The target was a DNA helicase from Pseudonocardiaceae, or possibly one domain of it.

Target sequence: MSDVVGRLPVPLGQSALIVFQNRDLKRCTALLREANVPFLPLDKYTGELDDKLKIGTVYRAKGLDFQAVLVVRFAAADAGGEAAVQELRELRERQELVAATRARDFLWWGDVESL

The binder was a nanobody that started as: QVKLQESGGGLVQPGESLTLSCAVSVRSSSFFAIGWYRQAPGKQREMVASILFIGIFAYLDSVKGRFTVSRDNTKNTVKLQMNSLKPEDTAIYYCNAALRVGSLLYNYWGQGTQVTVSS

Backbone model:
């Protein structure tokens, strides 16, 4: 046994998938079911320990932390430049900061280009 | 035992392209995430591009549109196509895989491959 540190597991139950909008949550939930990944929506999370990936919006994740976090963005409206409203951009930046600070050890930051 | 082995690094000039490849010694349909991280001297390691178990591609904002992560048809390698390289892309690039076994994620790292983009 030559390398133990790189093989320490991260419990799925201490991991979260975070999105920014509820319709994105529905899309990710469907994909999790298709992949047979056990999950618990954050709006049903009571703090009990389990072996399920937590999934929710950045709003629901505020004030929580997880060992591993996957942030998924479905940002077609922002990417198209149609949004002329500076306030929308500033809100997104604040939400992204909240999402990124949920992770203790691992952070993945994904943009969905096509499904 | 899982081993990740990177290849394809090297010295290039700005605007050129490189393709990194990561060979994975274990074939598994249970990958939670697989992809690439990088670390420049004096900086924290950062995710560059990953393929997530749900078919979502994750990219660092500064590489979007320039870098593409993909798996080949055998699904035992992952590649990073790096186009329009900039001096800021200079770093050691690491392959990373998170394998799901039941309720646990096992995290593995390669030894790294150097990418240098001359200024």
């Amino acid at each position: 046994m030559s390398d133990v540190v790189g093989r320490l597991p991260v419990p799925l139950g201490q991991s979260a998938l975070i999105v920014f909008q509820n319709r994105d949550l529905k899309r990710c939930t469907a994909l999790l079911r298709e992949a047979n990944v056990p999950f618990l929506p954050l709006d049903k999370y009571t703090g009990e320990l389990d072996d399920k990936l937590k999934i929710g919006t950045v709003y629901r994740a505020k004030g929580l932390d997880f060992q591993a976090v996957l942030v998924v963005r479905f940002a077609a409206a922002d990417a198209g430049g149609e949004a002329a409203v500076q306030e929308l951009r500033e809100l997104r930046e604040r939400q992204e900061l909240v999402a990124a600070t949920r992770a203790r050890d691992f952070l993945w930051w994904g943009d969905v280009e096509s499904l | 035992q899982v081993k990740l082995q990177e290849s394809g690094g090297g010295l290039v000039q700005p605007g050129e392209s490189l393709t990194l490849s990561c060979a994975v010694s274990v074939r598994s349909s249970s990958f939670f995430a697989i992809g690439w991280y990088r670390q420049a001297p004096g900086k924290q390691r950062e995710m560059v591009a990953s393929i997530l178990f749900i078919g979502i591609f994750a990219y660092l904002d500064s590489v979007k549109g320039r870098f593409t992560v993909s798996r080949d048809n055998t699904k035992n390698t992952v590649k990073l196509q790096m186009n329009s390289l900039k001096p800021e892309d200079t770093a050691i690039y690491y392959c990373n895989a998170a394998l799901r076994v039941g309720s646990l994620l096992y995290n593995y790292w390669g030894q790294g491959t150097q990418v240098t983009v001359s200024s």

The target site took in a loop running through L8 to L12, a helix bearing L31 and L32, and strands carrying L70, F74 and F106 to E113. Residues are numbered sequentially along each chain. All structures and binding effects here were computed, not measured. Each design applied swaps to the baseline, the best binder up to that point.

L105M+Y106D changed CDR3, where L105 lay against target V10 and L12, and Y106 against target P9. Predicted binding was weaker than the baseline's. No reliable pose emerged to show which swap was responsible.

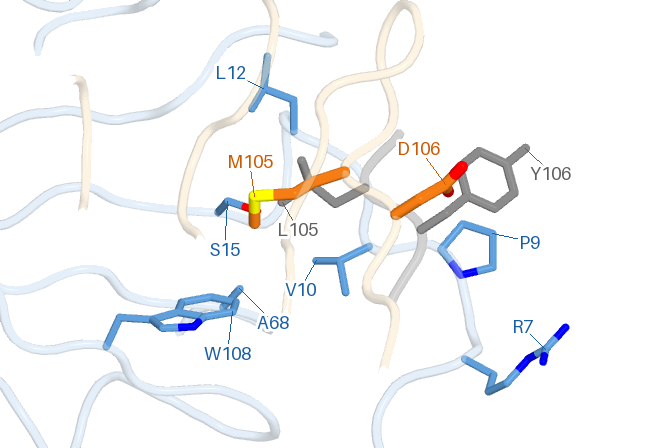
L105M+Y106D near target P9, V10 and L12, with old side chains gray, new ones orange and target residues blue. Dashes in these pictures mark polar contacts in a single prediction; only those that persist from model to model count as bonds in the text.

I54G+Y106E replaced side chains touching target L31 and P9, respectively. The pair had little effect on modelled binding. The pose was uncertain, but neither original side chain seemed essential.

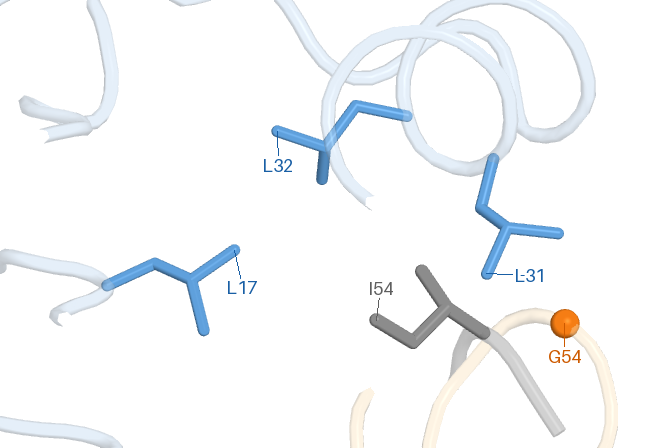
I54G near target L17, L31 and L32.

F53Y+I56T altered CDR2, where F53 met target L32, A35 and V37, and I56 met target V72 and V112. The variant was predicted to bind less favorably than the baseline. Its placement was unresolved, though hydroxyl groups may have been costly to bury among these nonpolar residues.

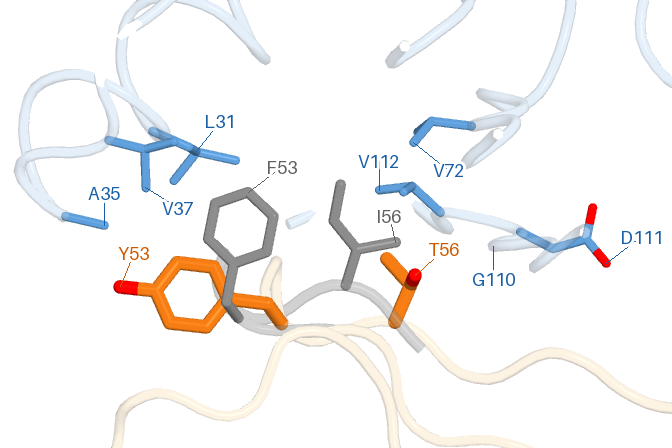
F53Y+I56T near target A35, V37, V72 and V112.

F32T+F57H+L105F+N107L spanned all three CDRs. F32 had grazed target L12, F57 and L105 had backbone hydrogen bonds to target D111 and V10, and N107 touched target F106. Predicted affinity fell. With no dependable pose, the loss could not be assigned.

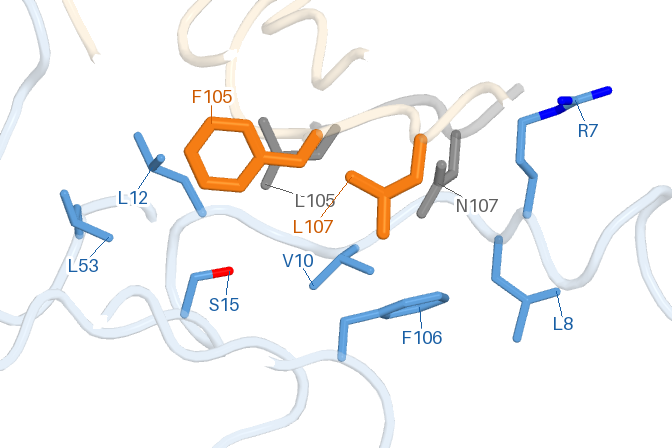
L105F+N107L near target V10, L12 and F106.

F32L+I56S+L104I+L105T changed I56, beside target V72 and V112, and three residues along target P9 to L12. The swaps impaired modelled binding. The geometry was unclear, but small polar serine and threonine may have covered these hydrophobic surfaces poorly.

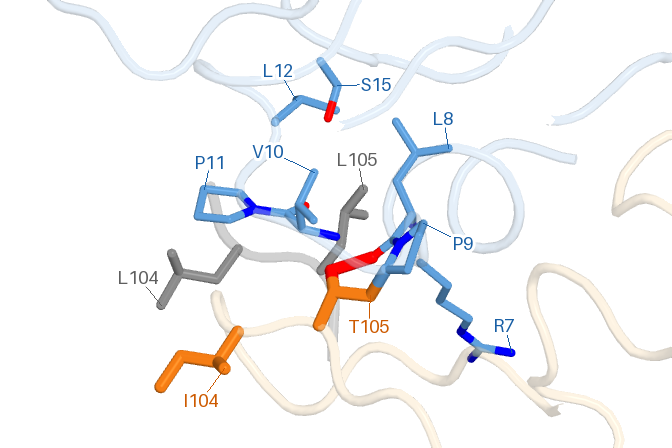
L104I+L105T along target P9 to L12.

S103M replaced a serine that touched target D51 and hydrogen-bonded to target L12. The variant was predicted to bind about as favorably as the baseline. Methionine kept both contacts and reached target P38. The hydrogen bond joined two backbones, which probably explained the tolerance for a different side chain.

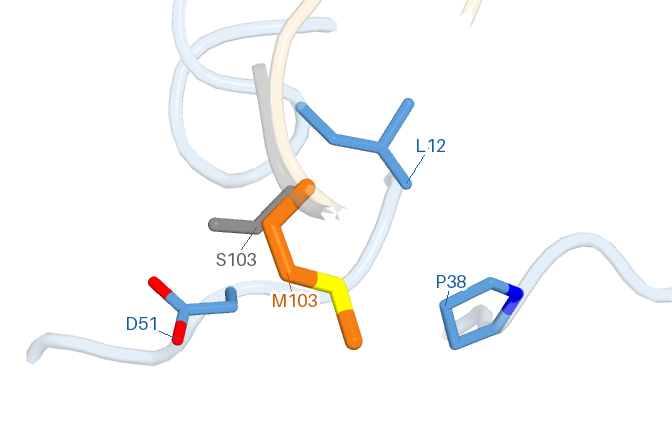
S103M near target L12, P38 and D51.

I54V+S103D+L105I+Y108W changed I54 at target L31, S103 and L105 along the target loop, and Y108, which lacked a lasting contact. Predicted affinity stayed about level. Both backbone bonds to the loop survived, perhaps enough to accommodate D103 beside the likewise negative target D51.

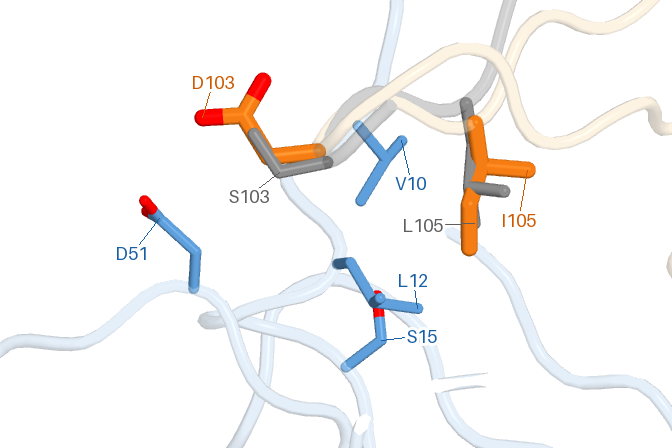
S103D+L105I near target V10, L12 and D51.

I54G+F57Y+A58N+L104Y replaced I54 at target L31, F57 at target D111, A58 brushing target W109 and G110, and L104 on target P9 and P11. Modelled binding hardly changed. The pose was too uncertain to reveal any offsetting effects.

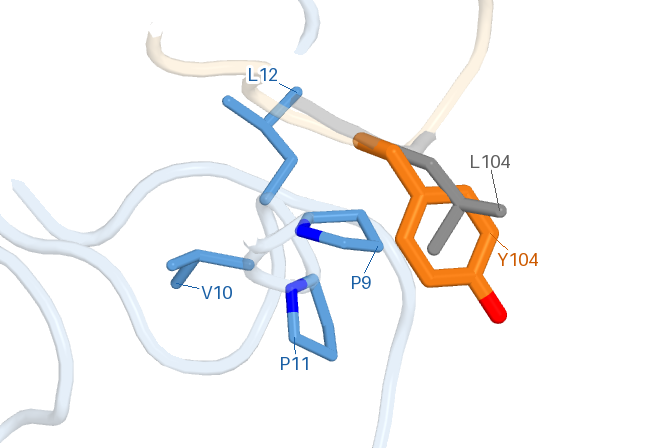
L104Y along target P9 to L12.

L104R alone replaced the leucine on target P9 and P11. Its computed binding was less favorable than the baseline's. No clear pose resulted, but prolines offer no countercharge, so arginine was plausibly a poor match.

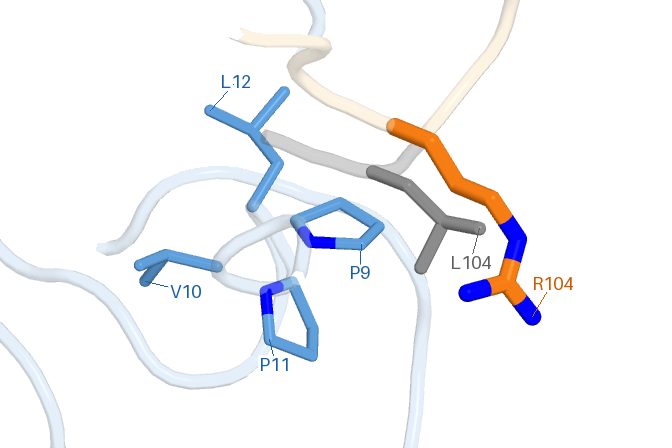
L104R near target P9 and P11.

Y106F removed the hydroxyl from the ring resting on target P9. Predicted binding strength roughly matched the baseline's. The new contacts were uncertain, but the hydroxyl appeared dispensable.

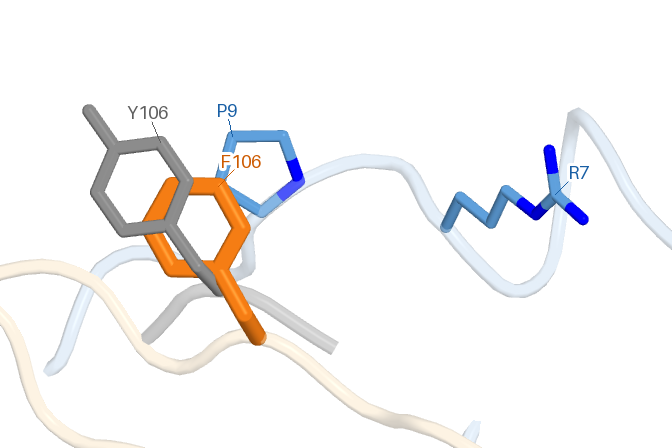
Y106F near target R7 and P9.

A58Y+L105K enlarged the alanine skimming target W109 and G110 and replaced the leucine on target V10 and L12. Together they weakened computed binding. No trustworthy pose was found; a charge against nonpolar residues or crowding by tyrosine could have been the cause.

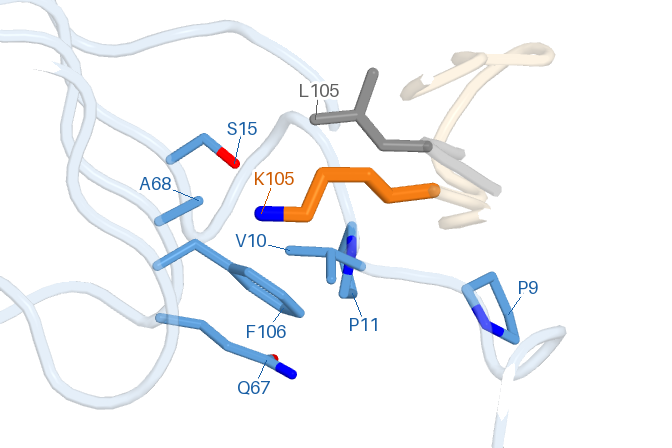
L105K laid onto the baseline pose, near target P9, V10 and P11.

L52D+Y106V changed L52, which lay on target L70 and W108, and Y106 on target P9. The modelled complex was less favorable than the baseline's. Its structure was unsettled, but stripping water from aspartate at a hydrophobic patch was a likely penalty.

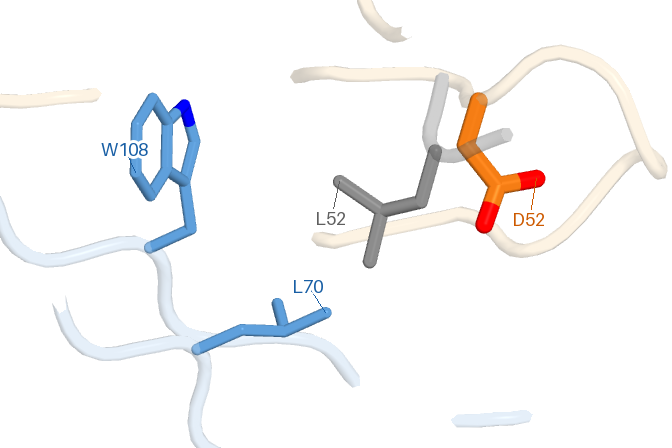
L52D laid onto the baseline pose, near target L70 and W108.

L104F put an aromatic ring where leucine met target P9 and P11. Predicted affinity was essentially unchanged. Although the pose was doubtful, the contrast with arginine suggested that this position accepted bulk more readily than positive charge.

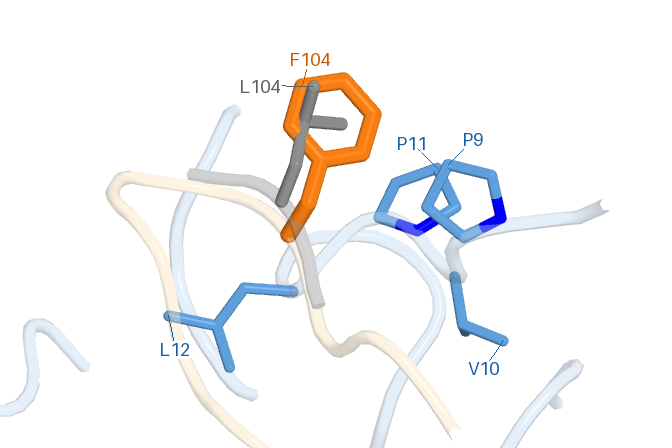
L104F along target P9 to L12.

A98I enlarged a CDR3 alanine that had no persistent target contact. It greatly improved predicted binding and replaced the starting sequence as the baseline. I98 reached target F106 and W108, probably filling space beside their rings that a methyl group had left empty. The binder also shifted: F32 settled against target L12, V37 and L53, while CDR2 lost contacts with target A35 and L31 (from F53 and I54) and its backbone bond to target D111.

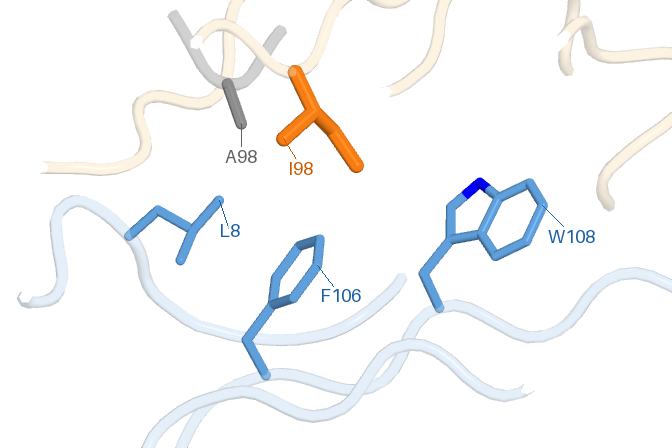
A98I near target L8, F106 and W108.

R100D+L104M changed R100, which touched target L12 and hydrogen-bonded to the backbone of target N36, and L104, now on target P11. The variant was predicted to bind less well than the A98I baseline. M104 spread across target P9 to P11, but D100 lost the hydrogen bond and only grazed target L12. Short aspartate cannot donate that bond, which may have outweighed the added packing.

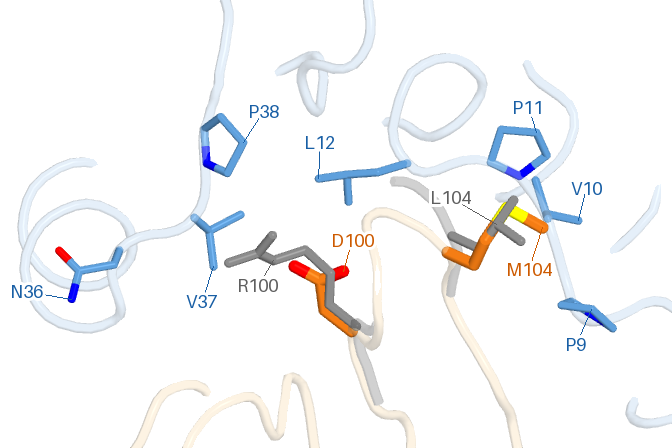
R100D+L104M near target P9 to L12 and N36.

I56L+S103G+L104Y+N107Q replaced I56 on target L31, V72 and V112, S103 at target L12 and D51, L104 on target P11, and N107 on target L8. Predicted affinity rose, and all four swaps joined the baseline. L56 met target L31 and F74, Y104 covered target P9 to P11, G103 kept its backbone bond, and Q107 stayed on target L8. Binder F57 gained a backbone bond to target E113. Aromatic rings often sit well on prolines, but L104Y had also appeared in a neutral design, and no swap could be credited alone.

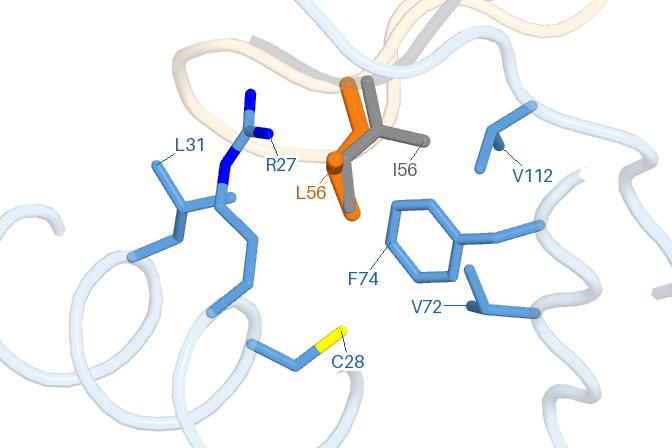
I56L near target L31, V72, F74 and V112.

F53L+V101S changed F53, then against target L17 and L32, and V101, which had no stable target partner. The pair strengthened modelled binding and was carried forward. Binder L53 met target L31 and L32, binder M47 gained contact with target W108, and S101 stayed unengaged. Leucine may have fitted the helix better, or serine may have suited an exposed position.

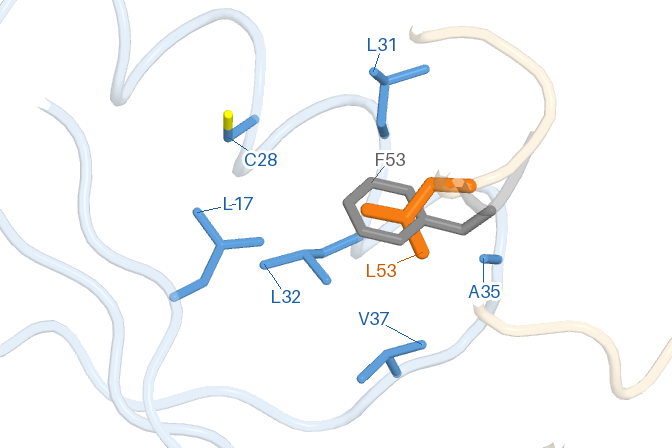
F53L near target L17, L31 and L32.

S28V replaced a CDR1 serine with no sustained target contact. The variant was predicted to bind about as well as the baseline and was not kept. Valine made no lasting contact either, the likely reason it mattered little.

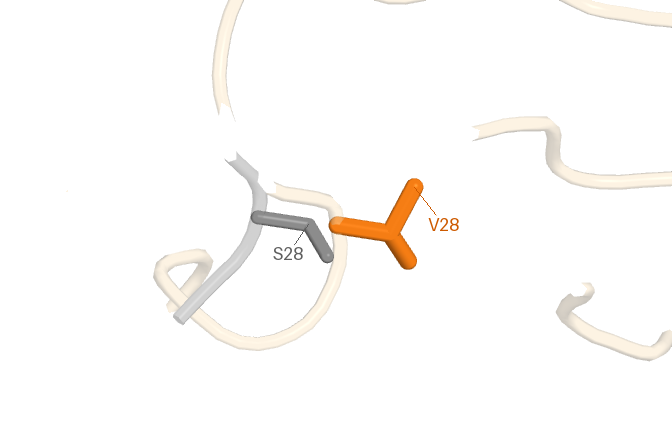
S28V, with no target residue close enough to draw.

The best design carried F53L+I56L+A98I+V101S+S103G+L104Y+N107Q. It had a confidently modelled interface and was predicted to bind far better than the start.

Final sequence: QVKLQESGGGLVQPGESLTLSCAVSVRSSSFFAIGWYRQAPGKQREMVASILLIGLFAYLDSVKGRFTVSRDNTKNTVKLQMNSLKPEDTAIYYCNAILRSGGYLYQYWGQGTQVTVSS

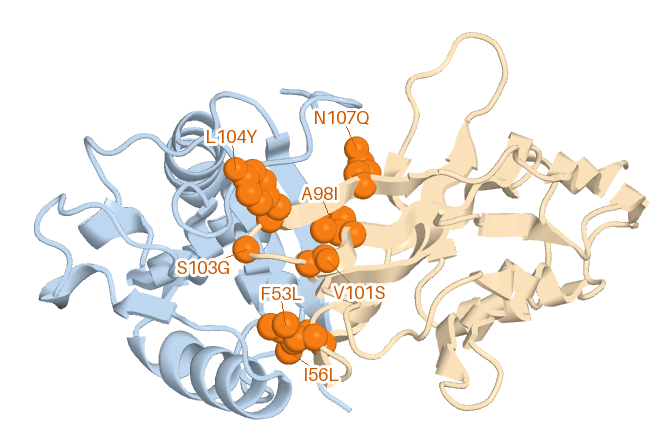
The final complex, with the target pale blue, the binder pale orange and changed side chains as orange spheres.

Above all, the predictions favored a larger aliphatic side chain at binder position 98, where isoleucine met target L8, F106 and W108. Hydrophobic coverage continued with binder M47 and L52 on target W108, binder F32 on target V37, L53 and L70, and binder leucines 53 and 56 against the target helix. Backbone hydrogen bonds tied binder positions 103 and 105 to target L12 and V10, and 57 and 59 to target E113 and D111.

Along the target loop, the favored binder had an uncharged side chain such as tyrosine at 104, leucine at 105 (isoleucine seemed tolerated), and arginine at 100 reaching the backbone of target N36. Binder positions 28, 54, 103 and 106 appeared more permissive. The predictions argued directly against arginine at 104 and, less certainly because those swaps came in combinations, against aspartate at 52 or 100, tyrosine at 53, small polar residues at 56, and polar or charged residues at 105.